# Interface mutations in a minibinder against an Fe/B12 periplasmic-binding protein

The starting design was a 64-residue minibinder that rested its first and fourth helices against the target, an Fe/B12 periplasmic-binding domain-containing protein from a marine sediment metagenome. All structures and binding effects were computed, not measured, and may be mistaken.

Target sequence: MEKRIEAVLSETSSLVENNRPRVLYVVWYKPLWTAGSGTFIDELIQKAGGINIAGDIAGWPQINLETVIEKNPQVIIIGYSQDQPELIQAVRNESTLDQTDAFKNDQIHTIDTDIVSRTGPRIVNALEEMAKIIHPEMFGENVSD

Starting binder: SLRDYREMRAIRRNMIAGMSPEQRRKVYNDPEFRKLFREAADPGNYGAMLRLFQKLAAAKQADQ

The predicted pose of the binder on its target:
């Protein structure tokens, strides 16, 4: 029985849509690859209390910047690996995305690609990290007593 | 899921098919790529799957 998973879900499972931040997960940039519906990333975003802006597209789609602007993510999460350190700066330097709520409010975060694995205890770590990013008011490091 | 595995495998195949013969040889001879191909063959190893995708995307971009 995973008490850590239950702790996250107890806070996020009843959130109404207006209280679920819009989230973009970045797998790659130029082109922009993301995780759509049916993926394990989509499942993690939903359990962490967010709305996947690519959730209406199945699989691992490429999406254009115009679609990202239209969907207006409040949070951008970049899948980071040490093999590809330039990815973070490539996304942060994309001035077209300045129009999004995520850029306006500096909600551009990273998550280690290796912790999004479904094998072993890493899935719990991925869920907790996404929950802290998406709902810092509930799961932030300095929020709780 | 097995769907994630199949879809990502198909995307990787298309990326490799779009590379020059020289770049394909570099990919297949690289020990780090070889390690990632082995690890990503496990459908439950999503970390390796995503790392392999990112490394291939970078290699395809360098081919240009």
């Amino acid at each position: 029985m995973e008490k850590r998973i239950e702790a996250v879900l107890s806070e996020t499972s009843s959130l109404v849509e207006n209280n679920r931040p819009r989230v973009l997960y970045v797998v790659w940039y130029k082109p922009l690859w993301t995780a759509g519906s049916g993926t394990f990333i989509d499942e993690l975003i939903q359990k962490a209390g967010g709305i996947n802006i690519a959730g209406d597209i199945a699989g691992w789609p490429q999406i254009n910047l115009e679609t990202v602007i239209e969907k207006n993510p409040q949070v951008i999460i970049i899948g980071y690996s040490q093999d590809q350190p330039e990815l973070i700066q490539a996304v942060r330097n994309e001035s077209t995305l300045d129009q999004t709520d995520a850029f306006k409010n500096d909600q551009i975060h990273t998550i280690d690609t290796d912790i999004v694995s479904r094998t072993g205890p890493r899935i719990v770590n991925a869920l907790e990290e996404m929950a802290k990013i998406i709902h810092p008011e509930m799961f932030g490091e300095n929020v709780s007593d | 899921s097995l769907r994630d595995y199949r879809e990502m495998r198909a995307i990787r195949r298309n990326m490799i098919a779009g590379m020059s013969p020289e770049q394909r040889r570099k990919v297949y001879n690289d020990p780090e790529f070889r390690k990632l191909f082995r690890e990503a063959a496990d459908p439950g190893n999503y970390g390796a799957m995503l790392r392999l995708f990112q490394k291939l995307a970078a290699a395809k971009q360098a081919d240009q």

Residues belong to the binder unless labelled as the target's. On helix 1, D4 hydrogen-bonded to target W60 and the target F40 backbone, M8 lay against target W60, and I11 met target W33. On helix 4, Y46 and L50 covered target F40, R51 formed a salt bridge with target D114, and F53 rested on target V27 and W33. Q54, A57, A58 and Q61 gathered around target W28.

## Step 1: D4E and A58D

Versus the starting design, D4E with A58D was predicted to bind far worse. No reliable pose emerged. Glutamate keeps the charge of D4 but may overreach its hydrogen-bond partners, while D58 would put a charge beside target W28.

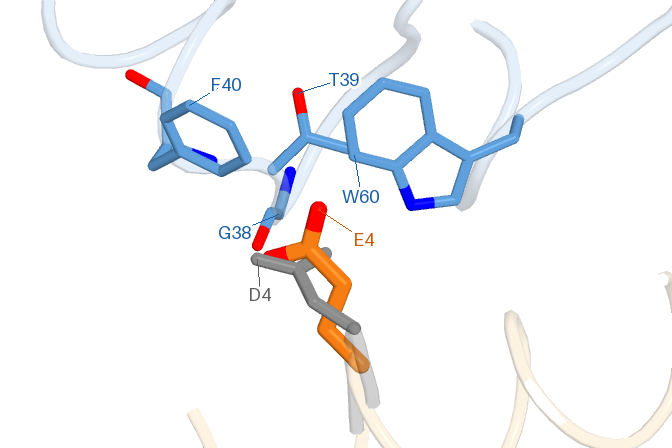
D4E overlaid on the earlier pose, with the old side chain gray, the new one orange, and target T39, F40 and W60 blue. Each close-up shows one of several predicted models, with close polar atoms joined by dashes; some don't hold up in repeat predictions, and the text doesn't count them.

## Step 2: D4R, M8Q and A58G

Once D4R, M8Q and A58G were introduced, predicted binding weakened, and the binder's placement became uncertain. Arginine cannot accept hydrogen bonds as D4 can, glutamine offers target W60 a more polar partner, and glycine tends to loosen helices. Any of these could have contributed.

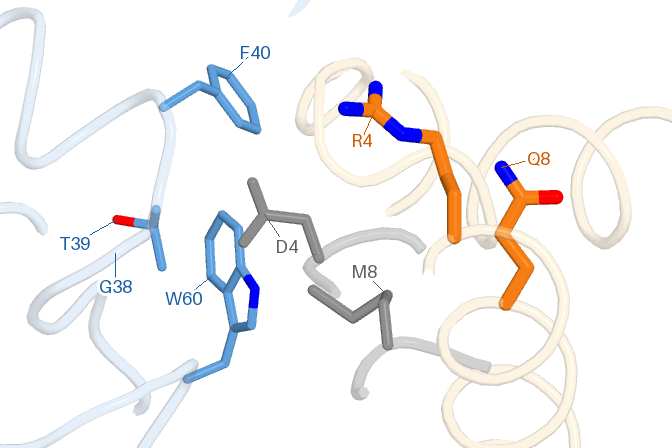
D4R and M8Q overlaid on the earlier pose, near target T39, F40 and W60.

## Step 3: Y46R

The Y46R variant's computed binding was weaker than the starting design's, with no dependable pose. Y46 had rested against target F40, and a flexible, charged side chain was probably a poor substitute for its aromatic ring.

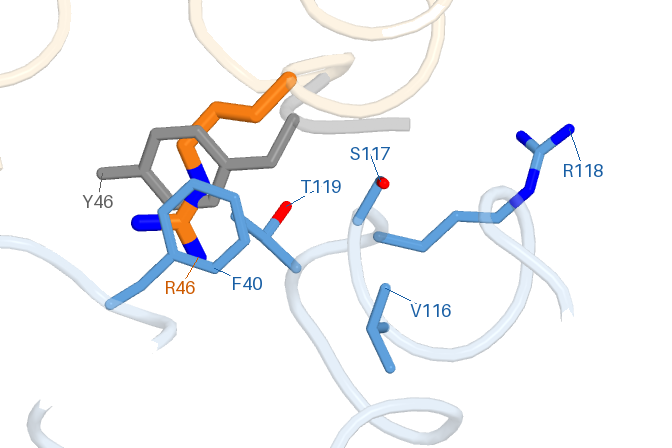
Y46R beside target F40, V116 and R118.

## Step 4: F53E, Q54E and Q61R

Against the starting design, F53E, Q54E and Q61R were predicted to bind far worse, and the complex was poorly defined. E53 would bring charge to nonpolar target V27 and W33. Q54 had hydrogen-bonded to the target backbone at V27 and G79, and glutamate lacks its donor group. R61 may also have disturbed the bond to the target K30 backbone.

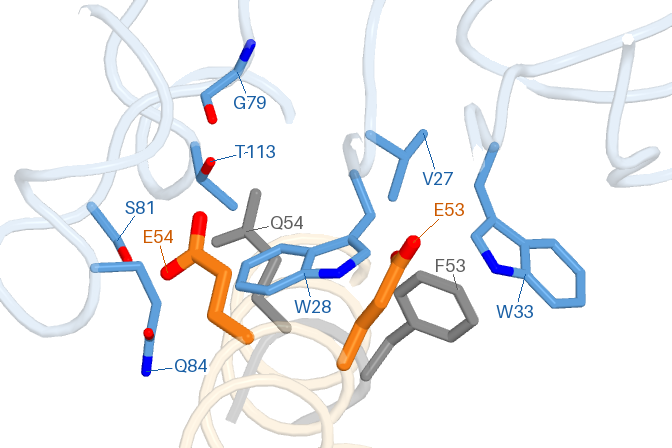
F53E and Q54E overlaid on the earlier pose, near target V27, W28, W33 and G79.

## Step 5: G44Y and A57M

With G44Y and A57M, the design became a tighter binder in the model. A57 had touched target W28, whereas the longer methionine also reached target P31, plausibly burying more nonpolar surface. Loop residue Y44, like the glycine before it, only grazed target S117, R118 and T119.

Elsewhere, G47 gained a backbone hydrogen bond with target V116 and R51 a salt bridge with target D83, while A58 lost its packing against target W28. This variant became the current lead.

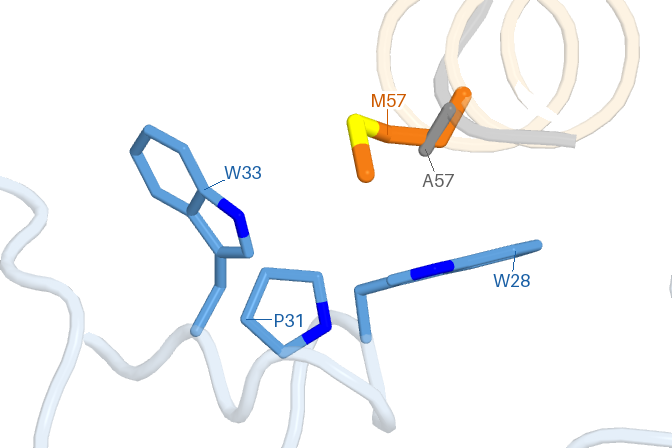
A57M beside target W28, P31 and W33.

## Step 6: Y44A, N45Q and R51Q

For Y44A, N45Q and R51Q, predicted binding was far weaker than the current lead's, without a trustworthy pose. The loop positions had made little or no contact, but R51 had paired with target D83 and D114. Losing that charge was a plausible cause, though it was not tested alone.

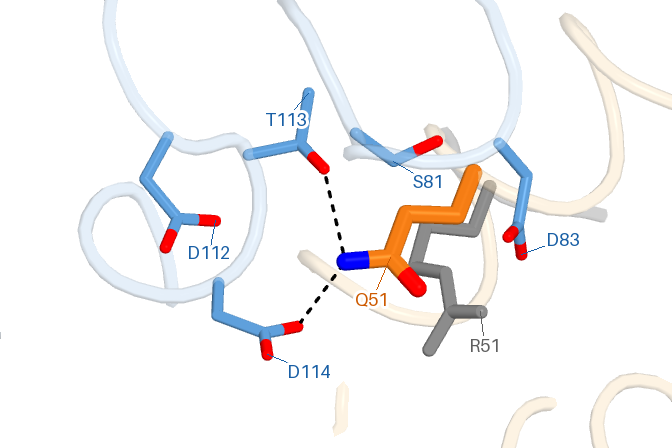
R51Q near target D83, T113 and D114.

## Step 7: M8D and K55E

Versus the current lead, M8D with K55E was expected to bind far worse and could not be placed reliably. Aspartate would replace the nonpolar contact with target W60, and E55 might repel target D83, which the lysine had brushed.

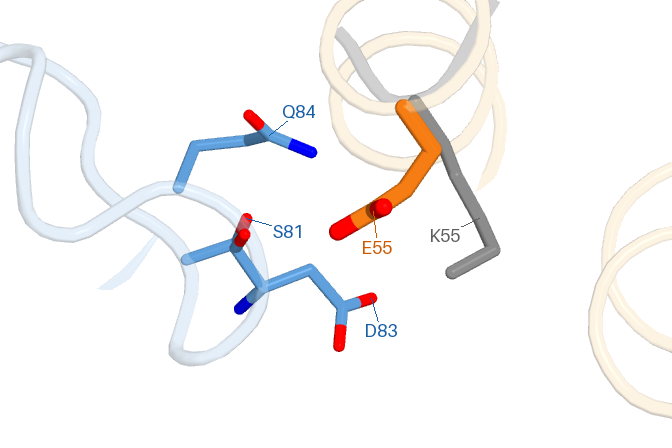
K55E overlaid on the earlier pose, near target S81, D83 and Q84.

## Step 8: Y44G

Reverting with Y44G left predicted binding about the same. Either residue only skimmed target S117, R118 and T119, although M49 now touched target W60. The tyrosine thus appeared dispensable, pointing to A57M as the source of the gain in step 5. The current lead was kept.

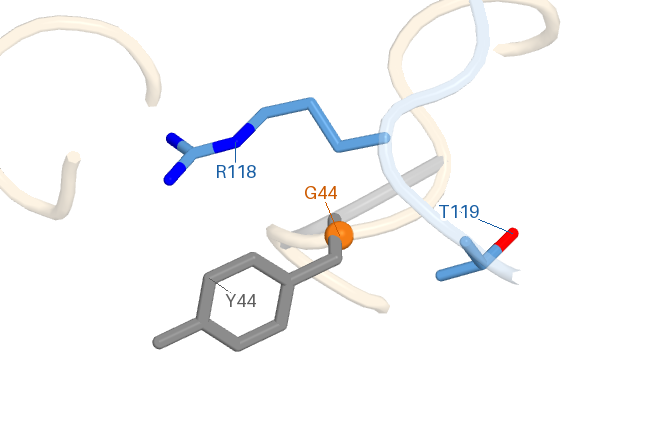
Y44G near target R118 and T119.

## Step 9: Q23V, Y44G and K60Y

The variant carrying Q23V, Y44G and K60Y had stronger computed binding than the current lead and replaced it. The G44 backbone now hydrogen-bonded to target S117 and R118, and the D4 backbone to target W60. Y46 added a bond to the target F40 backbone and packing against target W60.

Neither position 23 on helix 2 nor position 60 on helix 4 made steady contact. Since Y44G alone had been neutral, they may have acted indirectly or together with it.

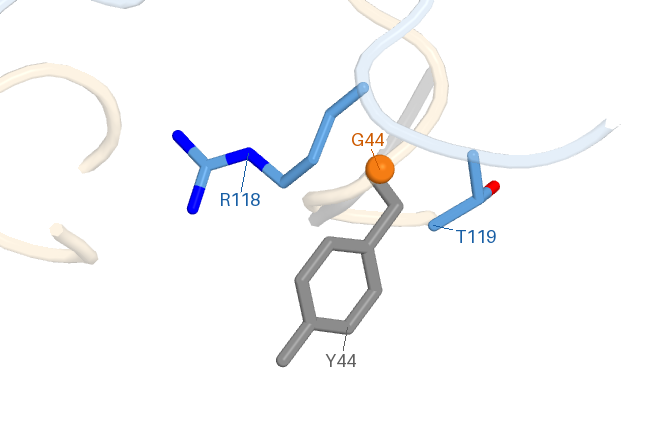
Y44G beside target R118 and T119.

## Step 10: A10G, G44D and R51K

Compared with the current lead, A10G, G44D and R51K were predicted to bind worse. D44 lost the glycine's backbone hydrogen bonds, and the shorter K51 kept the salt bridge to target D114 but not target D83. The contacts newly gained by D4 and Y46 also disappeared, although the D4 side chain bonded to target W60 again. G10, outside the interface, may have loosened helix 1.

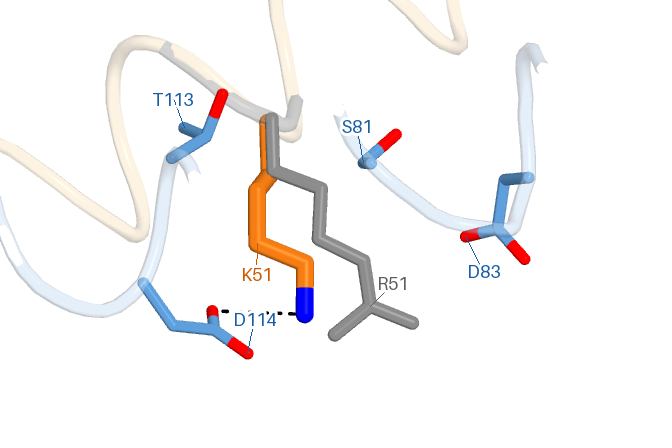
R51K near target D83, T113 and D114.

## Step 11: G18S, E32A and R34Q

Once G18S, E32A and R34Q were introduced, modelled binding tightened, and all three were carried forward. These positions on helices 1 and 3 had no steady target contact before or after, so the contacts did not explain the gain.

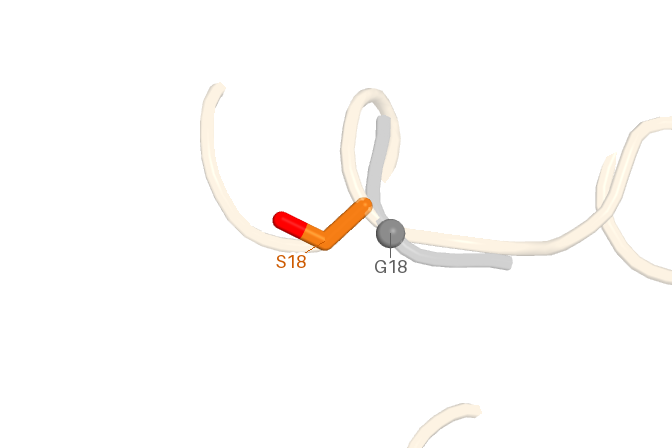
G18S, with no target residue close enough to draw.

## Step 12: E7K, M8V and Y46F

For E7K, M8V and Y46F, predicted binding fell far below the current lead's, and the pose was uncertain. All three original residues had touched target W60. Lysine reversed a charge, valine is shorter and less suited to helices than methionine, and phenylalanine lacks tyrosine's hydroxyl. Their effects could not be separated.

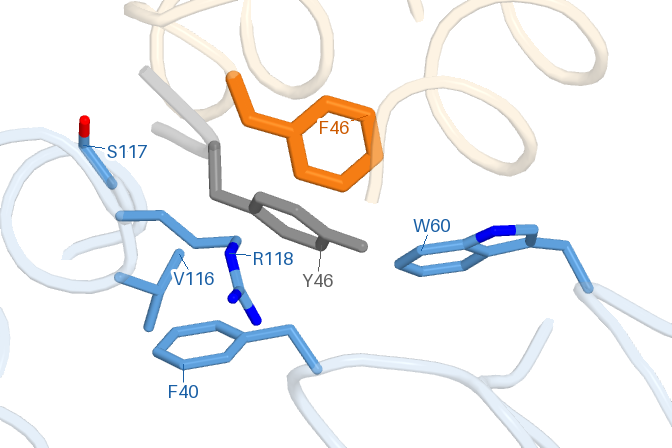
Y46F among target F40, W60, V116 and R118.

## Step 13: R12M

Versus the current lead, R12M was predicted to bind better and was adopted. Neither side chain at this helix 1 position made steady target contact. An effect on the binder's own packing or net charge was possible, but the interface offered no explanation.

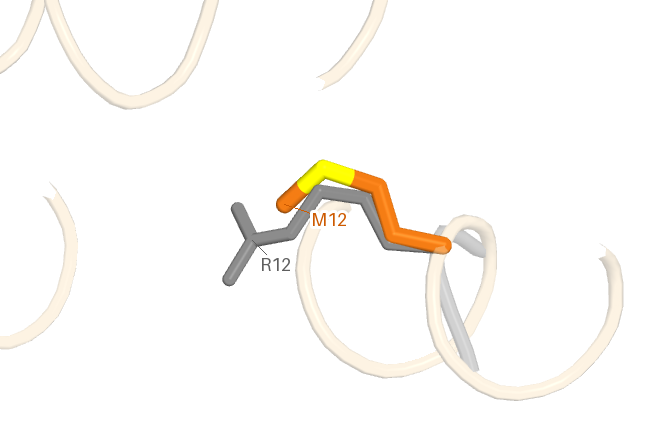
R12M, with no target residue near enough to show.

## Step 14: K55D and M57E

With K55D and M57E, the design became a far weaker binder in the model and had no settled pose. M57 had lain against target W28 and W33, where burying a carboxylate would probably be costly. D55 would also bring like charge near target D83.

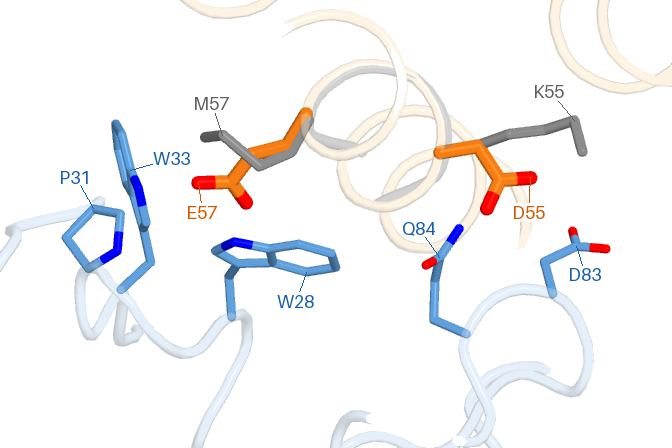
M57E and K55D overlaid on the earlier pose, near target W28, W33 and D83.

## Step 15: L36R, L50R and A58I

The L36R, L50R and A58I variant's computed binding was far weaker than the current lead's, with no credible placement. L50 had packed against target W60 and T113, a site probably ill suited to a long, charged residue. L36 on helix 3 and A58 had only fringed the interface, but their replacements could also have mattered.

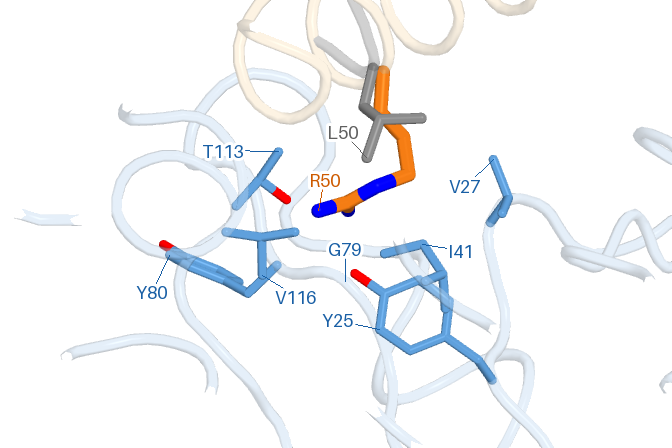
L50R overlaid on the earlier pose, near target Y25, I41, T113 and V116.

## Step 16: R3L, L50N and M57W

Against the current lead, R3L, L50N and M57W were predicted to bind far worse, leaving the pose unresolved. R3 had made no steady contact. Asparagine would make position 50 polar, while a rigid tryptophan might not fit against target W28 and W33 as methionine had.

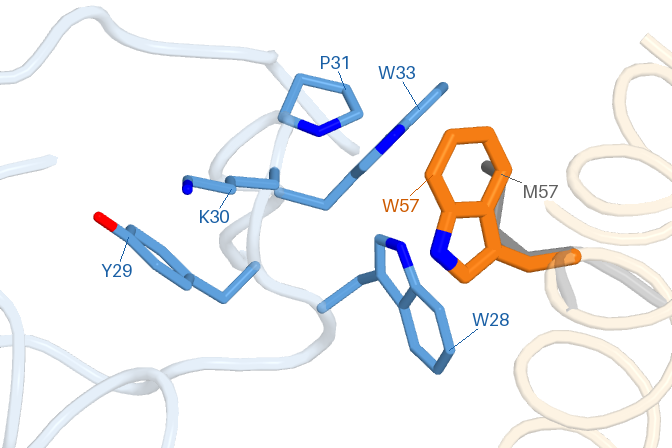
M57W overlaid on the earlier pose, near target W28, P31 and W33.

## Step 17: K55Q, A58N and Q61E

Once K55Q, A58N and Q61E were introduced, predicted binding weakened. E61 kept its contacts with target W28 but lost the hydrogen bond to the target K30 backbone, consistent with removal of the amide donor. M57 also lost contact with target W33. Q55 settled against target D83, while N58 stayed peripheral.

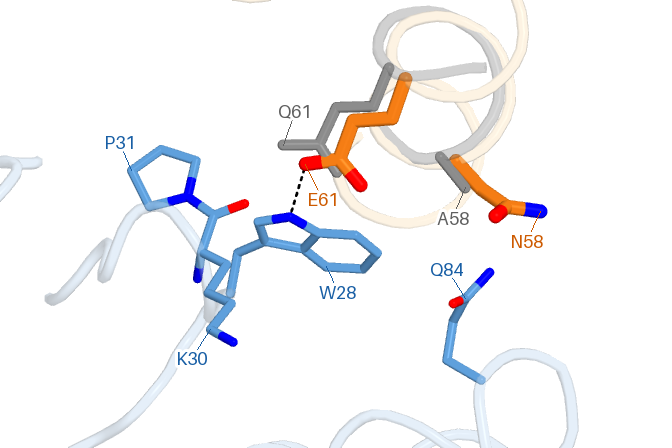
Q61E and A58N near target W28, K30 and Q84.

## Step 18: E7V, N45S and Q54R

For E7V, N45S and Q54R, expected binding was far weaker than the current lead's, and no clear pose emerged. E7 and N45 had made little or no contact in that lead. Q54 had bonded to the target backbone at V27 and G79, an arrangement arginine was probably too long to reproduce.

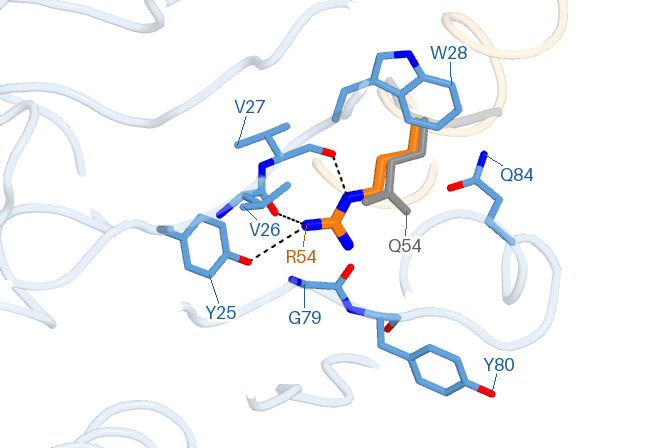
Q54R near target V27, W28 and G79.

## Step 19: I11A

Versus the current lead, I11A was predicted to bind worse. Isoleucine had spanned target W33 and W60, whereas alanine reached only target W33, suggesting that nonpolar bulk was needed to cover both rings.

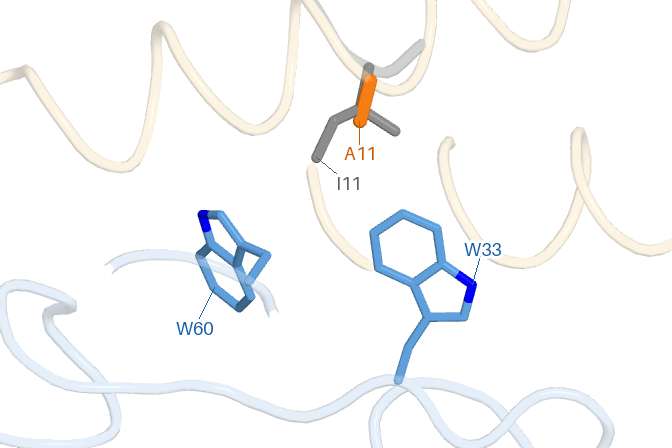
I11A beside target W33 and W60.

## The final design

The best design came from step 13 and carried R12M, G18S, Q23V, E32A, R34Q, A57M and K60Y, with position 44 back at glycine. It was predicted to bind far better than the start, through a confidently modelled interface. Of the new residues, only M57 steadily touched the target.

Final binder: SLRDYREMRAIMRNMIASMSPEVRRKVYNDPAFQKLFREAADPGNYGAMLRLFQKLMAAYQADQ

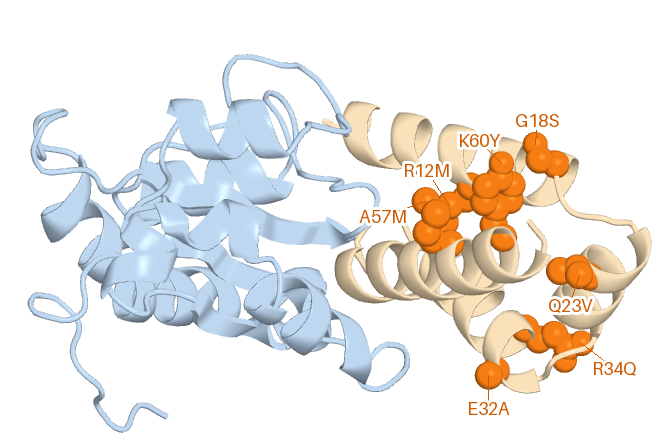
The final complex, with the target pale blue, the binder pale orange and side chains that differ from the start as orange spheres.

## What this target wants from a binder

The predictions favored nonpolar cover for the target's aromatic residues: M8, I11, M49 and L50 on target W60, I11 and F53 on target W33, and a flexible M57 across target W28 and W33. Tyrosine suited position 46, packing against target F40 and bonding to its backbone.

The favored polar contacts were a short acid at position 4 for the target F40 backbone, glutamines at 54 and 61 for the backbone around target W28, and arginine at 51 facing target D114. Changes outside the interface also improved predicted binding, for unclear reasons.

The predictions argued against charged or polar replacements at positions 8, 50, 53 and 57, arginine at 46, trimming I11, acids near target D83, and altering the length or chemistry of the hydrogen-bonding residues. Of these, only Y46R and I11A were tested alone, so the rest remain inferences from combined mutations.